# Designing a helical minibinder against the aromatic patch and loops of Htaa

This site on Htaa, a protein from Micrococcaceae, poses a mixed chemical problem. Tyrosine and histidine rings lie beside glycine-containing loops, so a binder has to cover largely nonpolar surface while also dealing with polar backbone groups that would otherwise hydrogen-bond to water. All structures and outcomes here are computed, not measured, and real binding may differ.

The target sequence, which may be a single domain of the protein: MGFVDDDLRGATGMLWSVKGSFLDYVAAQPDSDMTQPQADFLGRPAFYFAVAPRNGGSDAPEAGSVCFSGCARFKAHDGALEATVSNPSISVGEGGTSLFIDAPGTATGRMALARLSETEKATVDGLPATIWNSVVLTMEGSDLFGGYYNPRTRLAPLAVLQEDRLKPTA

The starting binder, 68 residues long: SKAIIEVYKGISKRGSKKFFEKLKKKKSEKVMKDVLSHAKFVLENIEESDEGYENIKELISLLEKELQ

Here is the predicted structure of the unmutated complex.
Amino acid sequence: MGFVDDDLRGATGMLWSVKGSFLDYVAAQPDSDMTQPQADFLGRPAFYFAVAPRNGGSDAPEAGSVCFSGCARFKAHDGALEATVSNPSISVGEGGTSLFIDAPGTATGRMALARLSETEKATVDGLPATIWNSVVLTMEGSDLFGGYYNPRTRLAPLAVLQEDRLKPTA
Amino acid sequence: SKAIIEVYKGISKRGSKKFFEKLKKKKSEKVMKDVLSHAKFVLENIEESDEGYENIKELISLLEKELQ
């Protein structure tokens, strides 16, 4: 349970494939309807979510969170199989690090989609990045896929790209 | 192939019923046949101990009844 500052400090965006097998399956269907991935991450197509200001331009994790913007949508089989990831945010709390997304129609309008762990520091697209290698669906987050997957289902690794700070001799 | 196995292998008990009900409401015999073919392929390629095994069997049974 570390400090939120190093893992989210200076965040510029987030790269995430959501679930690679799900993306590949939907893309292959005759009636596929999905957001086009805009990036690559770990050798797979990925979505990019740019950092977003929160309530007057603050994206600092004073509450242990950073907000991102954008939408990735997946639909196949005439809508019988679908998922939408909108405006993700990453928050650090007493129980660990969690990923949230928009959940219209719920009391809070947000869903605690997944738990993030197993951090790794890397360079991604020429930027410092924090990677969470363990992204695990929560019980609440199972609603993303309409209950298709159980809680604890493993999702794709997730990266937060960080600004290239003043590194002496970098 | 591998994506098909991983997507269907992960289906929950709740998910198999909801997925079937959504497929049934669409009334697309072609889509149901495609899903049935994928589910059968997956069942041949996973073990009985896999979490989704019984849920895929139920999905197959429901689809077969509907397509008769």

In the starting model, binder helix 1 lies against target Ser21, Asp24, Tyr25 and Tyr148. The following binder loop and the start of helix 2 meet the target loop from Gly147 to Asn150. The rest of helix 2 and helix 3 cover the target stretch from His77 to Leu81, with helix 3 also reaching Tyr25.

Each trial makes one swap in the best binder so far, which I call the parent. A swap is carried forward only if it improves on that parent.

## The binder loops at target Asn150 and the neighboring aromatics

The Ser12Thr variant, set against the starting design, is a weaker binder in the prediction. Binder Ser12 sits in the loop after helix 1, where its hydroxyl hydrogen-bonds to the backbone of target Gly147 and Tyr148 and its own backbone pairs with Tyr148. Threonine bonds only to Gly147, and binder Val7 also loses its backbone hydrogen bond to Tyr148. The extra methyl group probably shifts a closely fitted loop out of register.

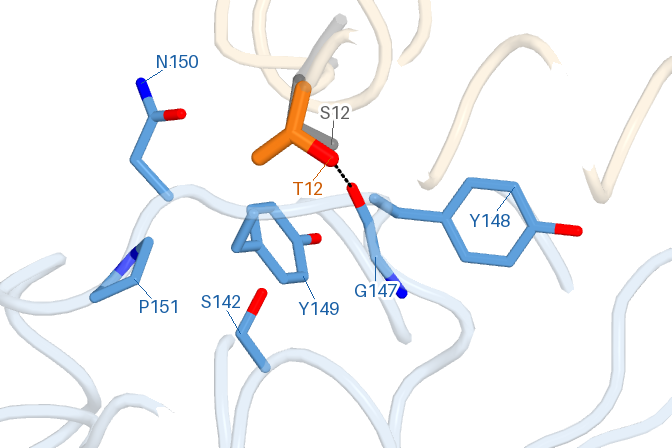
Binder Ser12Thr beside target Gly147, Tyr148 and Asn150, with the old side chain gray, the new one orange and target residues blue. Throughout, dashed lines are the polar contacts of just the one model drawn; some don't hold up in repeat predictions, and the text doesn't count them.

If you make Glu51Asp in this binder, predicted binding goes down. Binder Glu51 reaches from a later loop to hydrogen-bond with target Asn150. Aspartate keeps the charge but is one methylene shorter, and it makes no lasting contact with the target. Shorter reach would explain the missing bond, although this trial cannot establish that the bond itself is what matters.

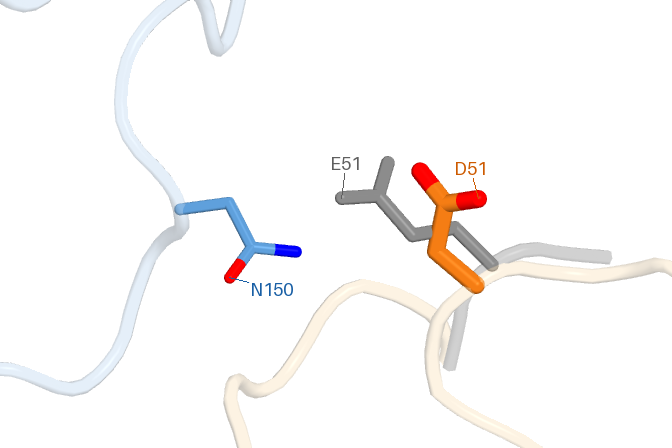
Binder Glu51Asp with target Asn150.

Computed affinity following Ser12Gln turns out much lower. Glutamine keeps the backbone pairing with target Tyr148 and rests against Gly147 and Asn150, but the side-chain hydrogen bonds of serine are gone. Its amide likely sits too far from the main chain to replace a hydroxyl that bonds at such short range.

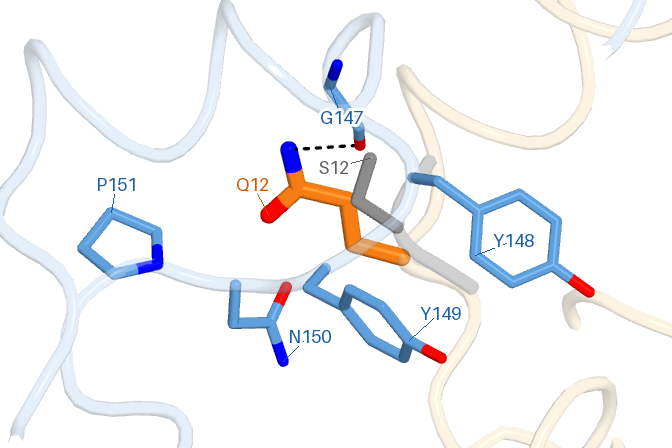
Binder Ser12Gln beside the target loop from Gly147 to Pro151.

Phe19Trp is expected to render the binder far less potent than the parent. Binder Phe19, on helix 2, nestles among target His77, Ala80, Leu81 and Tyr148. Tryptophan adds a hydrogen bond to the Ala80 backbone but loses Leu81, and the binder Ser12 hydroxyl lets go of Tyr148. The larger ring seems to fit this recess poorly and disturb the adjacent loop, a cost that the new bond does not repay.

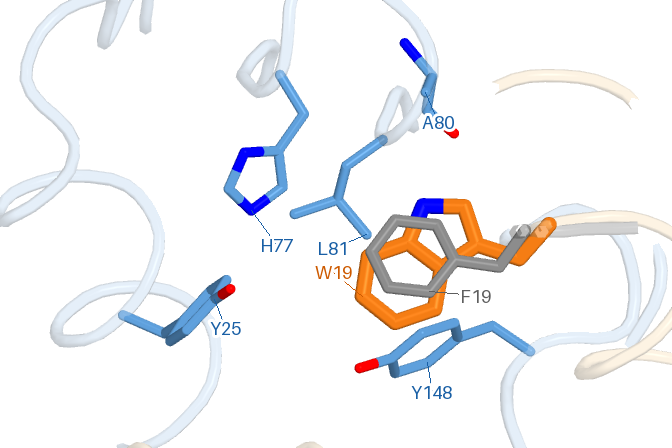
Binder Phe19Trp among target Tyr25, His77, Ala80, Leu81 and Tyr148.

For Ser12Arg, the predicted effect on binding is strongly unfavorable. The variant cannot be placed reliably on the target, so there are no new contacts to inspect. A long, charged side chain is presumably ill suited to the spot where serine bonds to the backbone of target Gly147 and Tyr148.

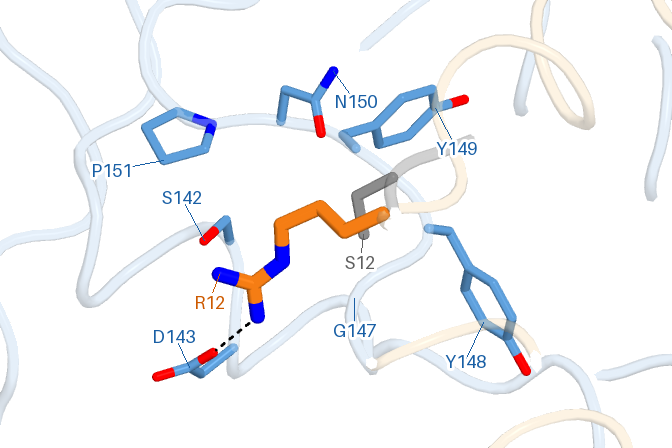
Binder Ser12Arg with target Ser142, Asp143 and Gly147 through Pro151.

With Ser12Trp in place, the modelled binder engages the target far worse than the parent does. The indole spreads over target Met139, Ser142, Gly147, Tyr149, Asn150 and Pro151 and hydrogen-bonds to Asn150. However, the hydroxyl bonds to the target backbone disappear, and binder Phe19 loses touch with target His77. Taken together, the swaps here suggest that a small, precisely placed hydroxyl is worth more than a broader footprint.

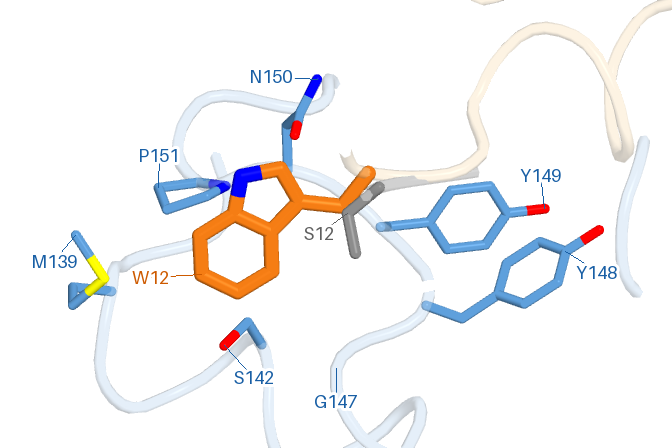
Binder Ser12Trp with target Met139, Ser142 and Gly147 through Pro151.

## Helices 1 and 2 along the target surface

The Tyr8Leu variant is predicted to be a much weaker binder than the parent. Binder Tyr8, on helix 1, both leans against target Tyr25 and hydrogen-bonds to it, whereas the leucine variant has no dependable bound arrangement. Leucine is hydrophobic and favors helices, so those properties appear insufficient here. Because the swap removes ring and hydroxyl together, it does not tell us which is missed.

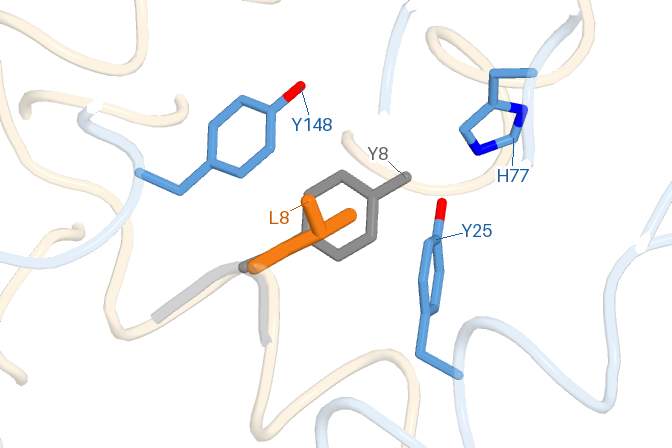
Binder Tyr8Leu near target Tyr25, His77 and Tyr148.

Make Lys18Pro, and computed binding drops. Binder Lys18, in helix 2, only grazes target Gly146, and proline has no persistent contact. Elsewhere, binder Phe19 loses target His77 while binder Lys26 picks up Gly79. Proline lacks the amide hydrogen that a helix needs, so the likelier cost is distortion right beside Phe19.

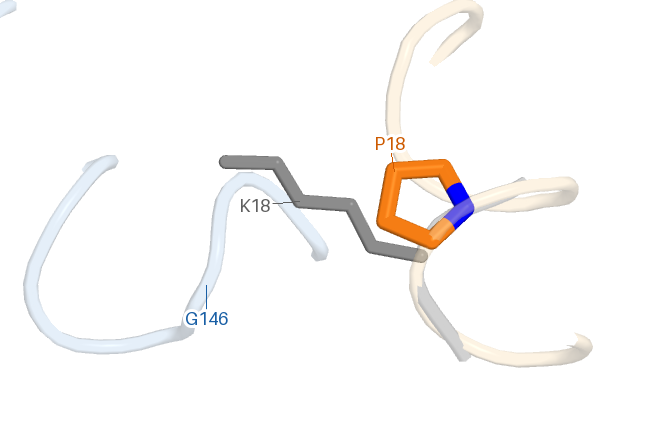
Binder Lys18Pro with target Gly146.

Predicted affinity after Lys22Val comes out lower. Both side chains touch target Ala80 from helix 2, and binder Ser12 even gains contact with target Tyr149, so the contacts do not explain the decline. One possibility is that valine, which branches close to the backbone, supports the helix less well than lysine.

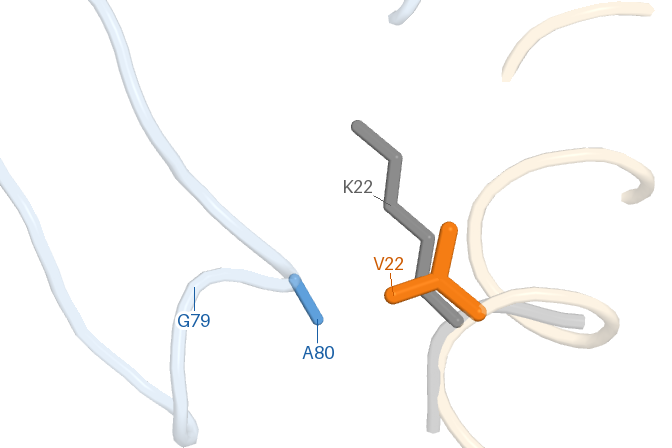
Binder Lys22Val beside target Gly79 and Ala80.

Gly10Leu is expected to make the binder more potent than the parent. Binder Gly10, at the end of helix 1, only skims target Tyr148 and Tyr149. Leucine reaches target Lys19, Tyr149 and Thr153, plausibly covering surface that glycine leaves open, and it also suits a helix better. The surroundings adjust: binder Val7 and Ile11 lose their hold on target Tyr148, while binder Lys18 moves against it and Lys26 meets target Gly79. The Leu10 design becomes the parent.

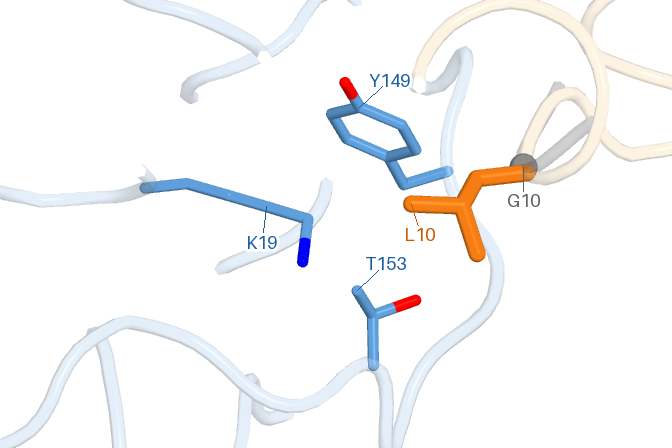
Binder Gly10Leu with target Lys19, Tyr149 and Thr153.

## Behind the contact face: helix 3 and the loop before it

The computed effect of Lys27Glu on binding is strongly unfavorable. Binder Lys27, in the loop between helices 2 and 3, has no stable contact with the target, yet the variant yields no trustworthy complex. Direct contacts therefore offer no explanation. The charge reversal might cause repulsion from target Asp78, which neighboring binder Lys26 touches, or it might unsettle the binder's own loop.

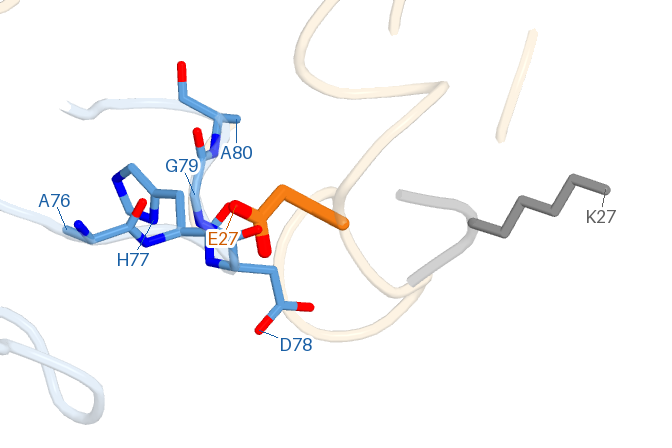
The binder Lys27Glu variant laid onto the parent's pose, with target Ala76 through Ala80.

With Val42Ala in place, the target is predicted to be engaged better than by the parent. Neither residue at this helix 3 position keeps contact with the target, so the effect is presumably indirect. Alanine favors helices more than valine does, and its smaller size may let the binder's helices settle differently. Ala42 joins Leu10 in the parent.

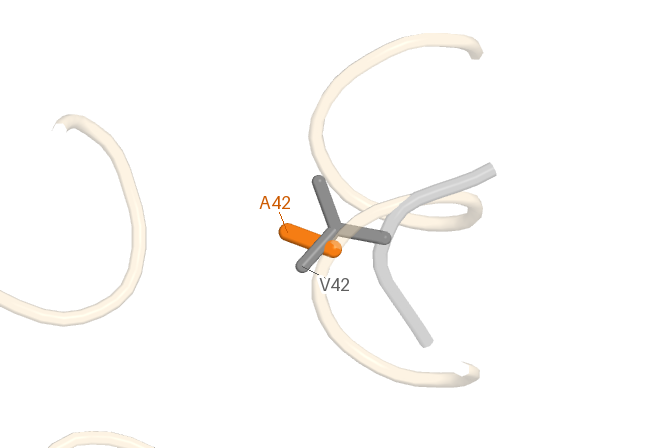
Binder Val42Ala, with no target residue close enough to be drawn.

## Around target Tyr25

The Tyr8Phe variant, set against this parent, is modelled as a stronger binder. Phenylalanine gives up the hydrogen bond to target Tyr25 but keeps a ring against it. Binder Val7 and Ile11 regain their contacts with target Tyr148, including the Val7 backbone hydrogen bond, while binder Lys18 leaves target Gly147 and Tyr148 and binder Lys26 leaves Ala80.

Read alongside the earlier leucine trial, this points to the ring as the useful part of residue 8. A hydroxyl has to shed water to enter an interface, and its new bond may not always cover that cost. Phe8 is carried forward with Leu10 and Ala42.

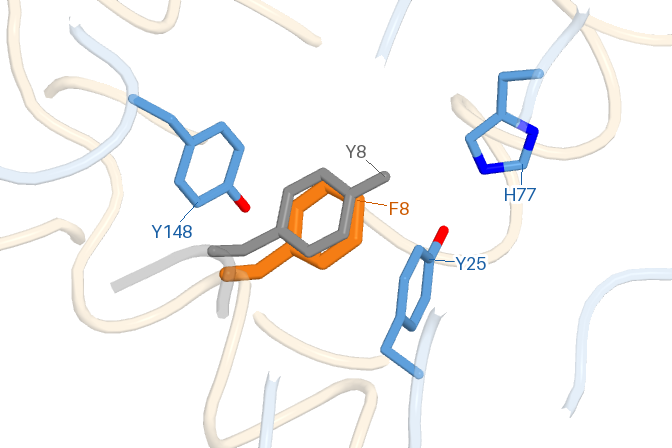
Binder Tyr8Phe near target Tyr25, His77 and Tyr148.

If you then make Phe8Ser, predicted binding falls sharply. The ring that lies against target Tyr25 is removed, and no convincing docked structure emerges. Both aromatic residues support a complex at this position while leucine and serine do not, which suggests a need for a large, flat side chain.

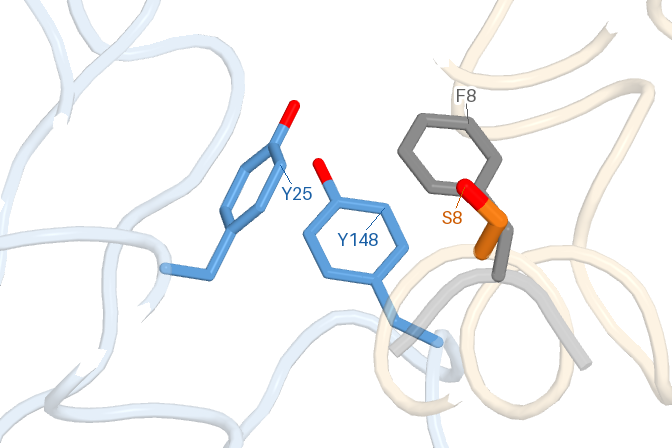
Binder Phe8Ser with target Tyr25 and Tyr148.

Modelled affinity following His38Phe turns out far lower. Binder His38, on helix 3, touches target Tyr25 and hydrogen-bonds to it. Phenylalanine contacts target Tyr25, Gln29 and His77 but cannot make that bond. Contacts along helix 1 also shift, with binder Val7 trading target Ser21 and Tyr148 for Tyr149. Since binder residue 8 no longer offers a hydroxyl, His38 may be the polar partner that Tyr25 still needs.

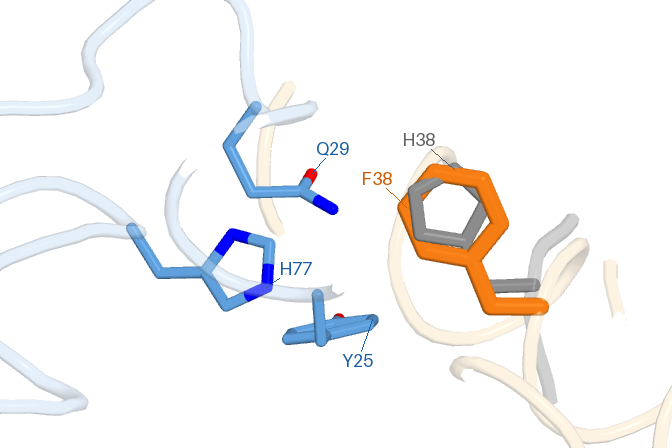
Binder His38Phe among target Tyr25, Gln29 and His77.

Ala3Tyr is expected to leave the binder about as potent as the parent. Binder Ala3, near the start of helix 1, already meets target Asp24 and Tyr25. Tyrosine keeps these and adds Ala28, but binder Glu6 loses target Ser21. Gain and loss may cancel at this edge of the interface, and the parent keeps alanine.

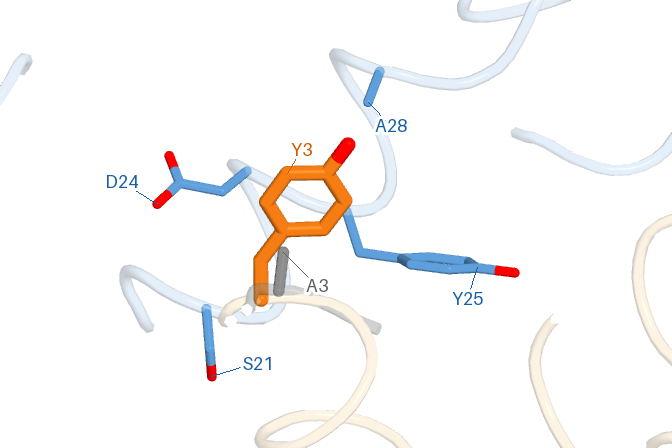
Binder Ala3Tyr beside target Ser21, Asp24, Tyr25 and Ala28.

## The target stretch from Ser142 to Pro151

For Gly15Pro, the modelled effect on binding is strongly unfavorable. Binder Gly15, early in helix 2, makes a main-chain hydrogen bond with the backbone of target Gly147. Proline still touches Gly147, but the bond is lost, as are the bonds from the binder Val7 backbone and Ser12 hydroxyl to target Tyr148. Binder Phe19 also parts from target His77. Proline's ring replaces the amide hydrogen and adds bulk, probably preventing the two backbones from approaching properly.

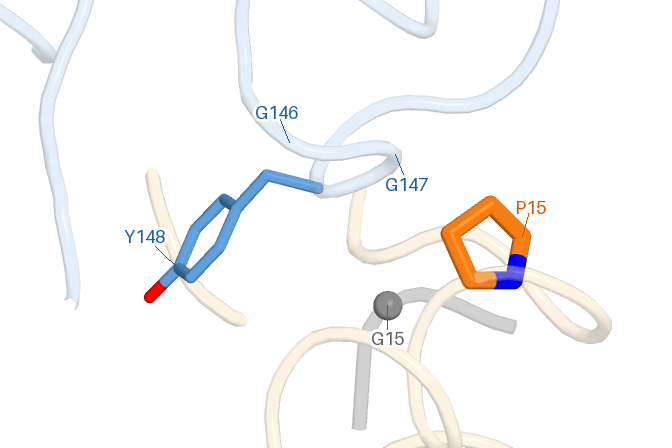
Binder Gly15Pro with target Gly146, Gly147 and Tyr148.

With Glu51Arg in place, the target is engaged about as well as by the parent in the prediction. The hydrogen bond to target Asn150 goes, and arginine merely brushes Asn150 and Pro151. That bond therefore looks dispensable in this parent, and its loss alone may not explain the aspartate result, which comes from the starting design. Glu51 stays.

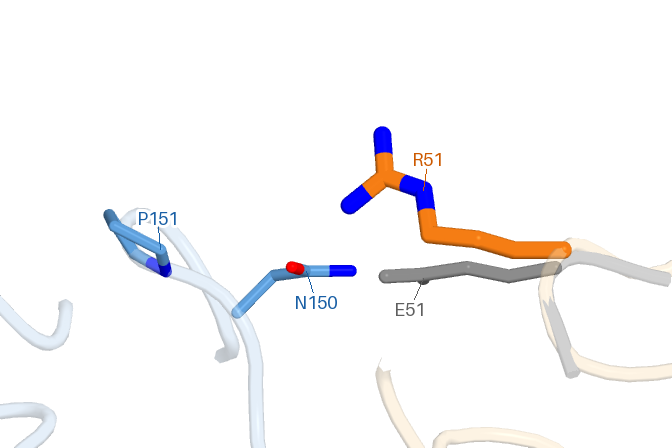
Binder Glu51Arg near target Asn150 and Pro151.

Computed affinity after Arg14Lys is essentially unchanged. Binder Arg14, on helix 2, forms a salt bridge with target Asp143 and a hydrogen bond with Ser142, whereas lysine makes only glancing contact with Gly147. Polar pairs at a protein surface compete with water and often contribute little overall, which may be the case here. The swap is not carried forward.

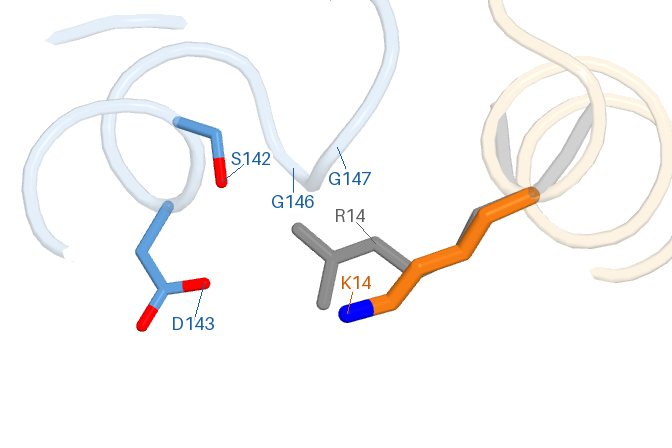
Binder Arg14Lys with target Ser142, Asp143, Gly146 and Gly147.

## The whole interface

The best design overall is Tyr8Phe/Gly10Leu/Val42Ala. It is predicted to bind far better than the starting design, and its interface is modelled with confidence.

Its sequence: SKAIIEVFKLISKRGSKKFFEKLKKKKSEKVMKDVLSHAKFALENIEESDEGYENIKELISLLEKELQ

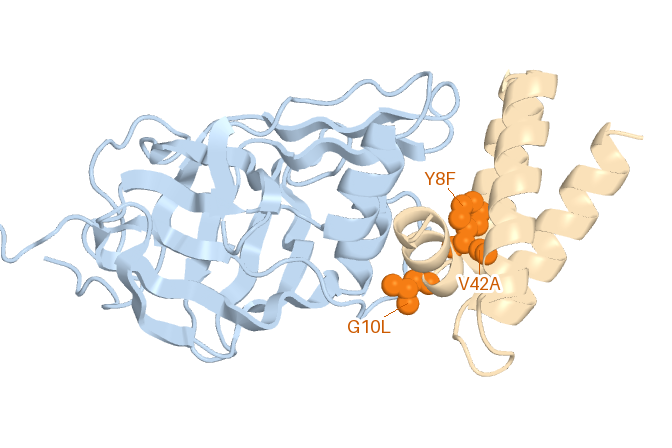
The final complex, with Htaa pale blue, the binder pale orange and the side chains changed by Tyr8Phe/Gly10Leu/Val42Ala as orange spheres.

The predictions favor a binder that fits closely against the backbone of target Gly147 and Tyr148, using a small hydroxyl at binder position 12 and glycine at 15. At target Tyr25, they favor an aromatic ring at binder position 8, preferably phenylalanine, together with a hydrogen-bonding histidine at 38. Binder Phe19 suits the recess formed by target His77, Ala80, Leu81 and Tyr148. Leucine is preferred to glycine at binder position 10, where it still rests on target Tyr149 in the final model, and alanine is preferred to valine at 42, away from the contact face.

There is some latitude at binder positions 3, 14 and 51, which accept tyrosine, lysine and arginine respectively without predicted gain, although aspartate at 51 is disfavored. The binder changes that the predictions argue against are enlarging Ser12 or Phe19, removing the ring at 8, replacing His38 with a nonpolar ring, putting proline at 15 or 18 or valine at 22, and reversing the charge at 27. On this target, they favor preserving the close backbone hydrogen bonds at binder positions 12 and 15 over gaining contact area there.